# Substitutions in a minibinder against a SprT-like domain protein

The target is a SprT-like domain-containing protein from Candidatus Berkelbacteria. The site combines an acidic helix face, an adjoining loop and strand, and a patch of aromatic and aliphatic side chains.

Target sequence: MRNQEWLENRFEYIYRKYFADLEAPNQIEIKWGRRSRRQLGCIKKEQSSAGWRIADHFKSDFTTIIVINGLFKDEKIPLFIVDAVIVHELSHYAHGFNSPLPQKHRHPHKGGVIRKELKKRDLAALEKRQKQWMKKNWQKYLQNNFPISPRRYRQRRIRIIFR

The starting binder, 88 residues long: SIVDKVLDEVQKYINRMKRYEESPYTPEDIKKAESAVTRLRAGVKKGDKSEIDAAVKDLEDFLEKGPSPQSNWLKRLLEAAVKLYKSQ

Here is the predicted structure of the unmutated complex.
Amino acid sequence: MRNQEWLENRFEYIYRKYFADLEAPNQIEIKWGRRSRRQLGCIKKEQSSAGWRIADHFKSDFTTIIVINGLFKDEKIPLFIVDAVIVHELSHYAHGFNSPLPQKHRHPHKGGVIRKELKKRDLAALEKRQKQWMKKNWQKYLQNNFPISPRRYRQRRIRIIFR
Amino acid sequence: SIVDKVLDEVQKYINRMKRYEESPYTPEDIKKAESAVTRLRAGVKKGDKSEIDAAVKDLEDFLEKGPSPQSNWLKRLLEAAVKLYKSQ
């Protein structure tokens, strides 16, 4: 199982390798999120409630939280899937979404902003590989790792009763 | 103190880097950083400005060598904490 320390180490590796030029003026945390069938990750902000006495010494009053789908703790999910989600959320951060960095566009998903950011950083192949894997494997993974539907069990029970 | 509280977080970061196979730090980098944490705690306790300044410089250099969101944030936090300590 990929634990929190593993995720923090992976985040720092990806950051140094692909985003070393990106200044981070606030605290960025990365966390495992809920197990989700649809959402791969998200980026959000939480007010830093001045947990440190010197927090008002910084100009930012929030922490950016990058959340990765809890299903990806499973090592059967390829490493590059986790990497692809990390770089996607870091691209949002770089463009000012839930970030203290300047927002270059009012609509960060419009005009392929994320795709252009990833291409600039030589990450287009990673994005393509992630999308292809999800298309080919994600439904199969979900079917194999979730229990059989209770609806099928109810139908069997109903037939027995009416006999 | 506030400096000691920041140094607890710096030490946690150092400890994670010690276990991390792909760390940007050499064993010598780690040894110097841990020495600097010890020296800064002692310098603050004694009020030794020269010892404080030397230890802070060593920690800044360490945190700059491995740039990441955490190391950048810790460096800024350390600098702010030391500045606050000196203003009191």

Initially, the binder's first helix sets Arg16 and Arg19 against the target's glutamates, while its fourth helix runs from target Phe11 and Tyr15 past Gln27 to Trp52 and Phe58. All structures and binding effects described here are computed predictions, not measurements. Each mutant is compared with its parent, the best design up to that point.

## Pro24Leu

Predicted binding is stronger with Pro24Leu. This binder loop position rests against target Arg16 before and after the substitution. Leucine may cover the aliphatic part of the arginine better, or let the loop relax, but the unchanged contact does not settle why. Leu24 is carried forward.

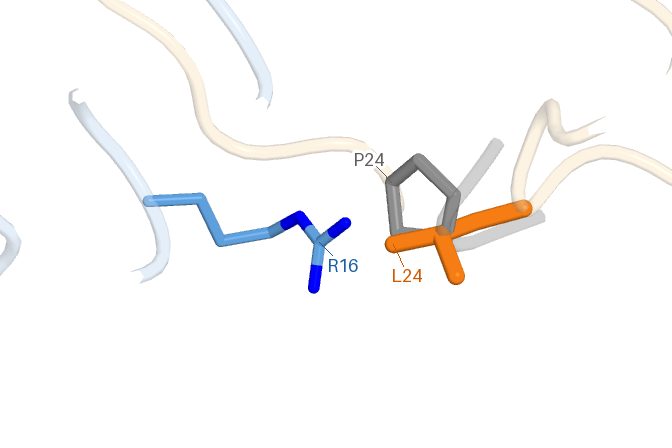
Binder Pro24Leu beside target Arg16, with the old side chain in gray, the new one in orange and the target in blue. Only one of the repeated predictions is pictured each time, with dashes for its possible hydrogen bonds; the text goes by what most predictions agree on, which may be fewer bonds.

## Gln70Lys + Trp73His

This pair in the fourth helix is expected to enhance affinity. Binder Trp73 lies across target Asn26, Gln27 and Phe58, whereas the smaller histidine engages only Gln27 and hydrogen bonds to it. Position 70 stays peripheral, with lysine grazing target Glu12 and Gln27. The hydrogen bond and a positive charge near an acidic surface could both contribute. Both substitutions join the parent.

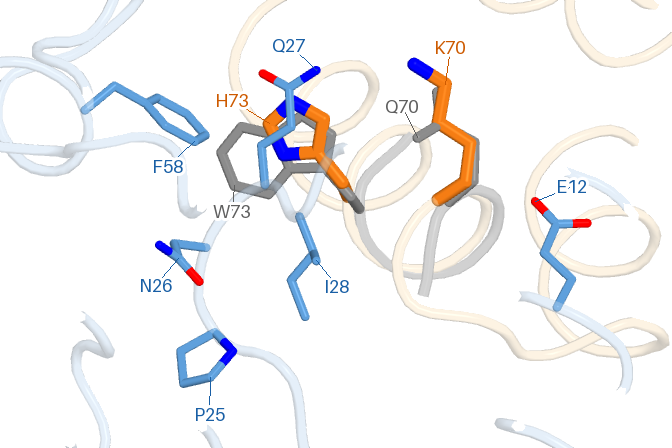
Trp73His and Gln70Lys with target Glu12, Asn26, Gln27 and Phe58.

## Arg16Tyr

Arg16Tyr is expected to be a much weaker binder. In the parent, binder Arg16 lies along target Glu5, Glu8 and Asn9, forms salt bridges with Glu8 and Glu12, and hydrogen bonds to Asn9. The mutant cannot be placed reliably on the target, probably because a neutral ring cannot replace that charged network.

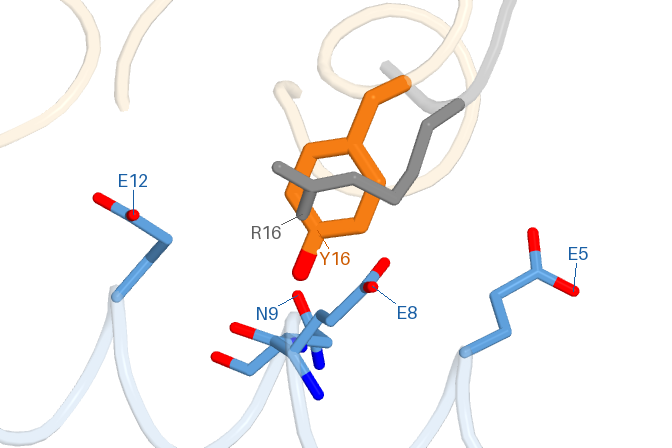
Arg16Tyr with target Glu5, Glu8, Asn9 and Glu12.

## Arg16Lys + Arg19Gln + Tyr20Phe + Leu77Ile

The calculation strongly disfavors this combination and finds no convincing binding mode. Lysine keeps the charge at binder position 16 but lacks arginine's broad hydrogen-bonding head, and Gln19 cannot form Arg19's salt bridge to target Glu5. Also altered are the residues facing target Asn9 (position 20) and Trp52, Ile54 and Phe58 (position 77), so lysine alone cannot be blamed.

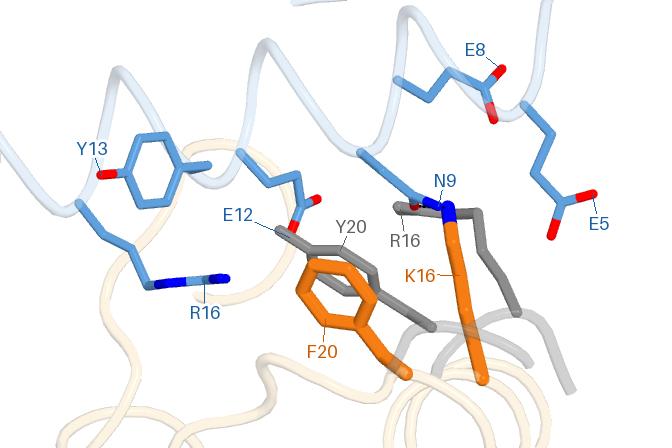
Arg16Lys and Tyr20Phe near target Glu5, Glu8, Asn9 and Glu12.

## Arg16Asn

With Arg16Asn, predicted binding is far weaker, and the binder's placement becomes uncertain. Asparagine can donate hydrogen bonds, but it is short and uncharged. Polarity alone is apparently not enough to span target Glu8, Asn9 and Glu12.

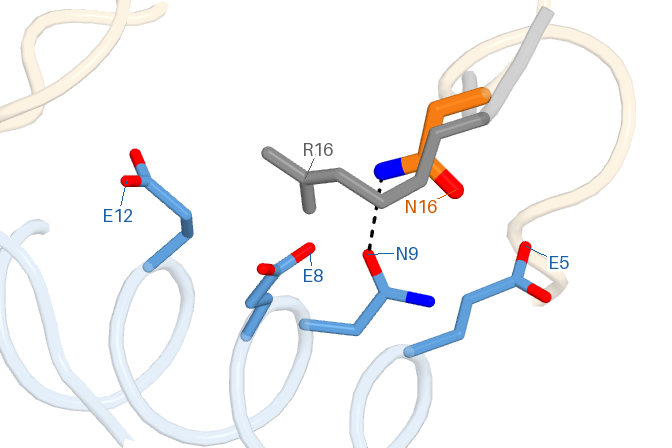
Arg16Asn facing target Glu5, Glu8, Asn9 and Glu12.

## Leu24Gly + Leu77Arg + Ala80Pro + Leu84Phe

Together these are expected to reduce affinity. Binder Gly24 loses touch with target Arg16, and Phe84 gives up leucine's contact with target Ile54. Arg77 keeps target Trp52 and gains a salt bridge to Asp56, but leaves Ile54 and Phe58. Pro80 still meets target Phe58, though proline tends to distort a helix. The new salt bridge does not appear to offset the other changes, and the parent stays.

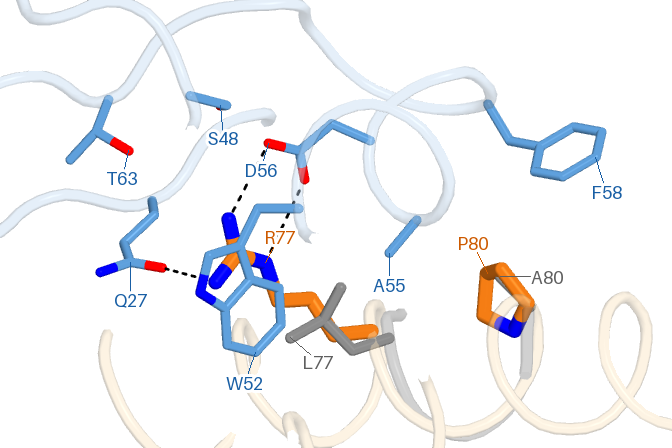
Leu77Arg and Ala80Pro near target Trp52, Asp56 and Phe58.

## Arg16Val + Arg19Leu + Pro69Ala + Leu84Arg

This set is expected to hurt badly, and it yields no trustworthy complex. Both binder arginines facing the acidic helix become hydrophobic. Alanine offers less surface than Pro69, which nestles among target Phe11, Tyr15, Ala24 and Ile28, and Arg84 puts a charge where leucine meets target Ile54. Given the single substitutions at position 16, losing that arginine may be explanation enough.

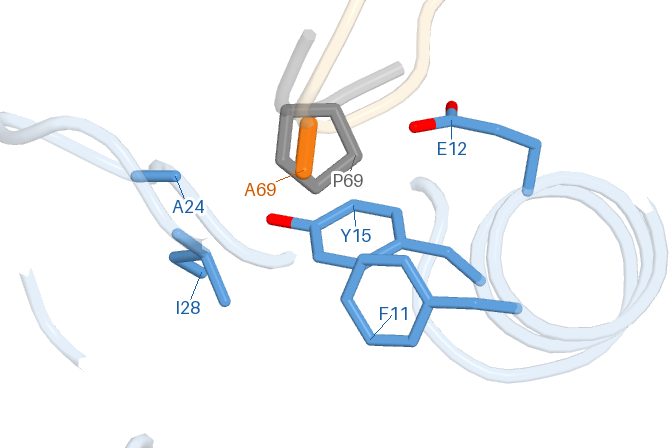
Pro69Ala among target Phe11, Tyr15, Ala24 and Ile28.

## Val6Phe

Predicted binding is much weaker for Val6Phe. Binder Val6, in the first helix, only brushes target Trp52 and Ile54, so a larger hydrophobic group might seem a natural fit. Yet the mutant has no dependable docked position. The ring may crowd the target or disturb the binder's own helix bundle.

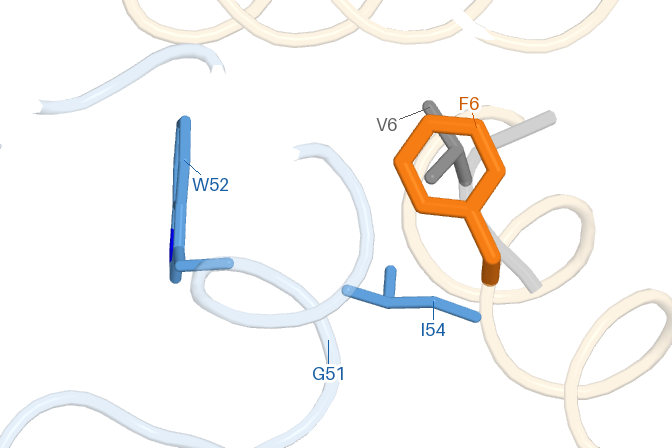
Val6Phe beside target Gly51, Trp52 and Ile54.

## Ala42Glu

Ala42Glu leaves predicted binding essentially unchanged. The position is in the binder's second helix, and neither side chain engages the target consistently. Elsewhere, binder Ala80 picks up a contact with target Ile54, without evident benefit. The parent keeps alanine.

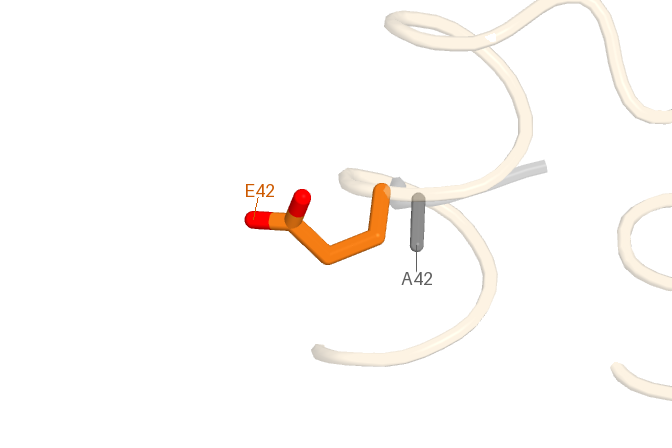
Ala42Glu, with no target residue near enough to draw.

## Arg16Gln + Glu22Arg + Ser68Met + Leu77Met

This mutant is expected to be a far weaker binder, with no well-defined arrangement on the target. Glutamine removes the charge behind binder Arg16's salt bridges. Arg22 brings a positive charge near target Arg16, Met68 replaces a small polar residue beside target Glu12, and Met77 alters the hydrophobic contact around target Trp52. Position 16 is the leading suspect, although the effects are not separated.

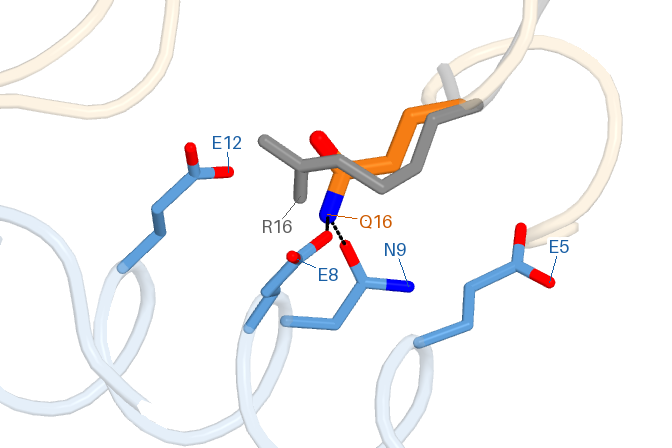
Arg16Gln with target Glu5, Glu8, Asn9 and Glu12.

## Arg16Thr + Tyr20Ser + Ser68Arg + His73Tyr

These substitutions are expected to reduce affinity sharply, and the modelled complex is unreliable. Threonine lacks the reach and charge of binder Arg16, Ser20 removes the ring against target Asn9, and Tyr73 replaces the histidine bonded to target Gln27. Arg68 could in principle pair with target Glu12, but it does not rescue this combination.

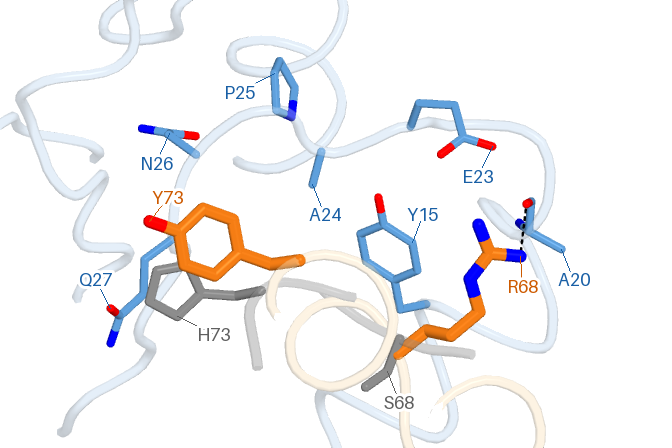
His73Tyr and Ser68Arg near target Tyr15, Glu23, Asn26 and Gln27.

## Lys70Glu + Leu77Arg

The pair is heavily disfavored by the calculation. Binder Glu70 loses lysine's light contacts with target Glu12 and Gln27, and Arg77 retains target Trp52 and Phe58 but not Ile54. Binder Ser68 gains a hydrogen bond to target Glu12, with no net benefit. Repulsion from the acidic helix and a charge in a hydrophobic patch are both plausible costs.

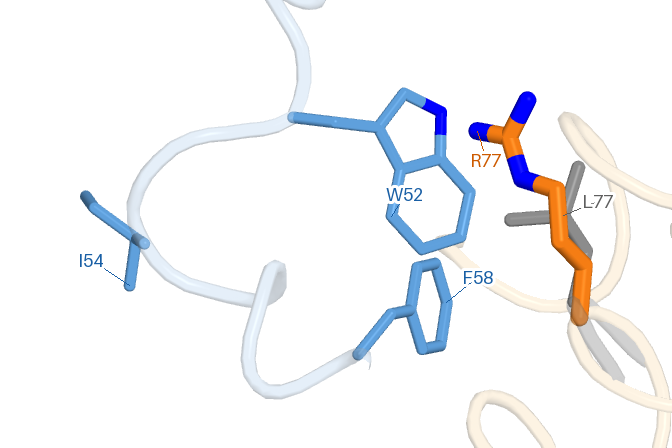
Leu77Arg against target Trp52, Ile54 and Phe58.

## Pro69Val + Arg76Met

Predicted binding is considerably weaker with these fourth-helix substitutions. Valine keeps binder Pro69's contacts with target Phe11, Tyr15 and Ile28, but loses Ala24. Met76 leans on target Phe58 and cannot make arginine's hydrogen bonds to the backbone of target Ala24 and Pro25. Both changes seem to loosen the hold on the same target loop, and either could dominate.

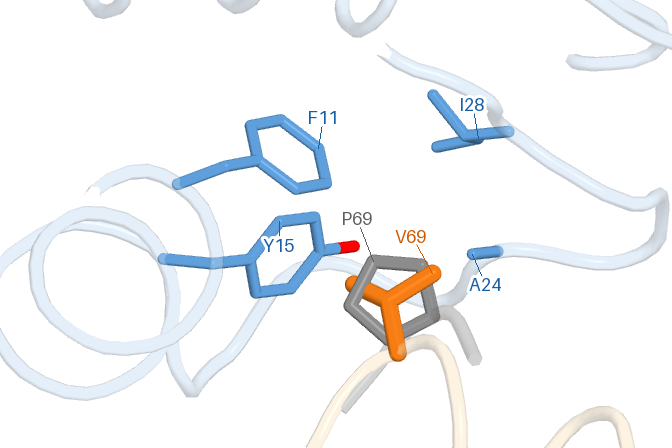
Pro69Val with target Phe11, Tyr15, Ala24 and Ile28.

## Tyr20Phe

On its own, Tyr20Phe is expected to help. The binder's ring still rests on target Asn9, while nearby binder Glu22 gains a contact with target Tyr13 and a backbone hydrogen bond to target Arg16. Removing the hydroxyl may let the loop settle more favorably. Phe20 enters the parent, showing how a useful substitution can be masked in a combination like the earlier one containing Arg16Lys.

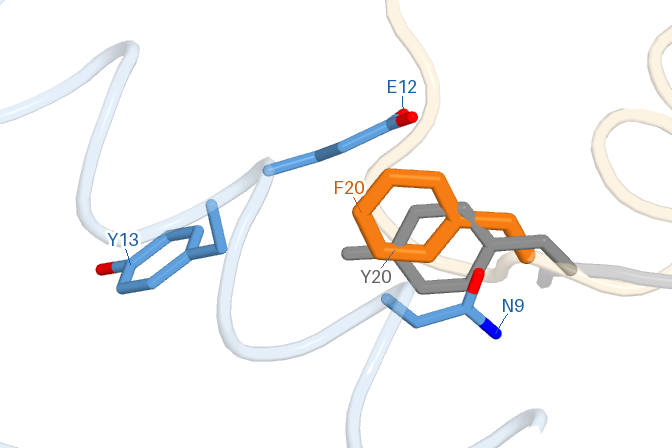
Tyr20Phe beside target Asn9, Glu12 and Tyr13.

## Phe20Asn + Leu24Pro

Predicted binding is about the same for this pair. Binder Asn20 stays against target Asn9 and adds a hydrogen bond, while the restored Pro24 still meets target Arg16. Since leucine outperformed proline earlier, asparagine may be compensating, or the preference at position 24 may depend on its neighbors. The parent retains Phe20 and Leu24.

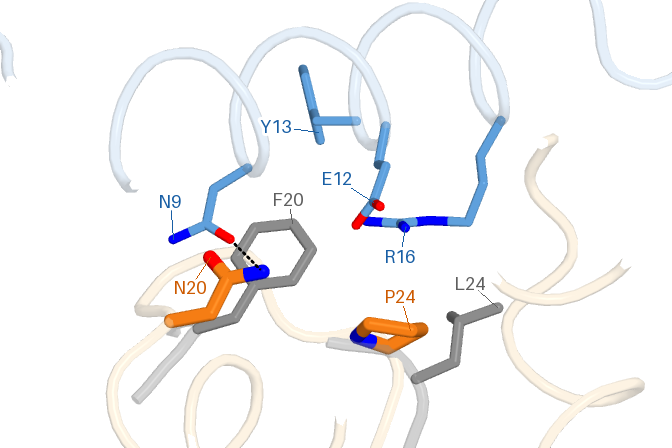
Phe20Asn and Leu24Pro with target Asn9, Tyr13 and Arg16.

## Ala80Tyr + Ala81Tyr

These tyrosines in the fourth helix are expected to make little difference. Binder Tyr80 keeps target Ile54 but loses His57, and Tyr81 reaches both Trp52 and Ile54. Binder Arg76 gains a hydrogen bond to the backbone of target Asn26, while binder Ile2 loses its contact with Ile54. The gains and losses appear to cancel, and the alanines stay.

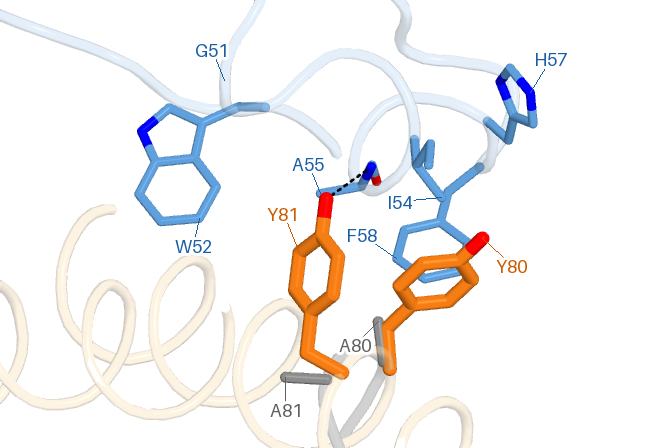
Ala80Tyr and Ala81Tyr near target Trp52, Ile54 and His57.

## Met17Gln + Phe20Asn + Leu24Pro + Pro67Lys

This combination is favored by the calculation. Binder Met17 only skims target Asn9 and Glu12, whereas Gln17 hydrogen bonds to Glu12. Lys67 reaches target Arg16, which proline does not, presumably using its aliphatic stem since both are positive. Binder Asn20 and Pro24 keep the contacts with target Asn9 and Arg16, respectively, while binder Arg16 lies less closely against Asn9.

Because Phe20Asn + Leu24Pro is neutral by itself, the gain probably comes from Met17Gln, Pro67Lys or both. All four substitutions are kept.

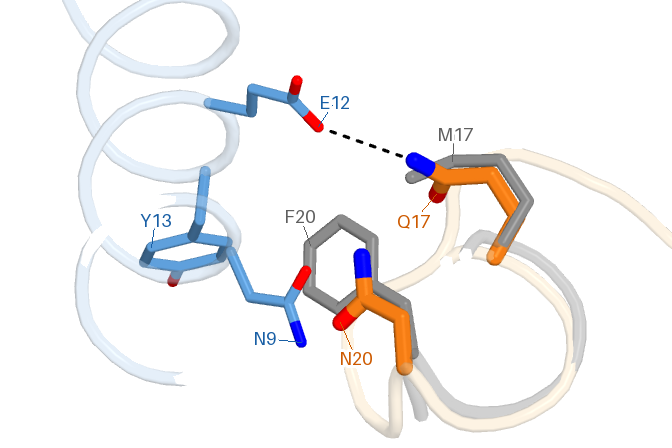
Phe20Asn and Met17Gln with target Asn9, Glu12 and Tyr13.

## The resulting design

That last mutant is the best overall, with a confidently modelled interface and much stronger predicted binding than the starting binder. Its net changes are Met17Gln + Tyr20Asn + Pro67Lys + Gln70Lys + Trp73His.

Final sequence: SIVDKVLDEVQKYINRQKRNEESPYTPEDIKKAESAVTRLRAGVKKGDKSEIDAAVKDLEDFLEKGKSPKSNHLKRLLEAAVKLYKSQ

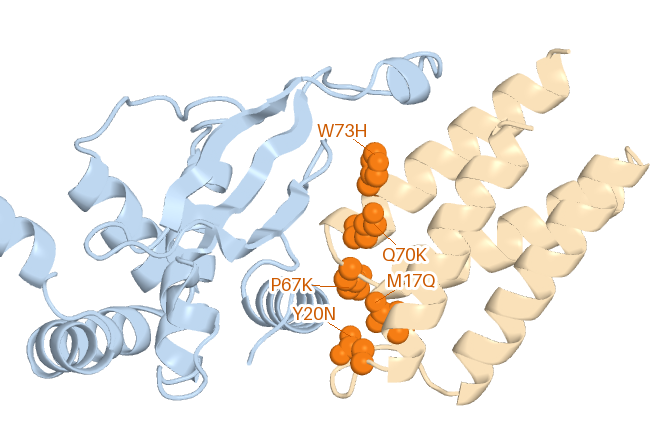
The final complex, with the target in pale blue, the binder in pale orange and side chains that differ from the start as orange spheres.

## What this target wants from a binder

The predictions most clearly favor arginine at binder position 16, bridging target Glu8 and Glu12 and hydrogen bonding to Asn9. Every mutant lacking it fares far worse, although only tyrosine and asparagine are tried alone. The best design surrounds it with Arg19 paired to target Glu5, and Gln17 and a small Ser68 at target Glu12. In the adjacent loop, Phe20 with Leu24 and Asn20 with Pro24 serve about equally.

Along the fourth helix, the favored arrangement has Pro69 tucked against target Phe11, Tyr15 and Ile28, His73 bonded to Gln27, Arg76 holding the target's loop backbone, and hydrophobic Leu77 against Trp52 and Phe58. Lysines at binder positions 67 and 70 accompany predicted gains. All of these preferences rest on combined substitutions, so they are less certain individually.

The calculations argue against removing binder Arg16 or enlarging Val6 to phenylalanine and, more tentatively, against an acid at position 70, arginine at 77, or replacing Pro69 and Arg76 together. Extra aromatic bulk at positions 80 and 81 brings no predicted benefit. Overall, they favor charged and polar partners for the target's acidic helix and moderately sized hydrophobic side chains around its Trp52.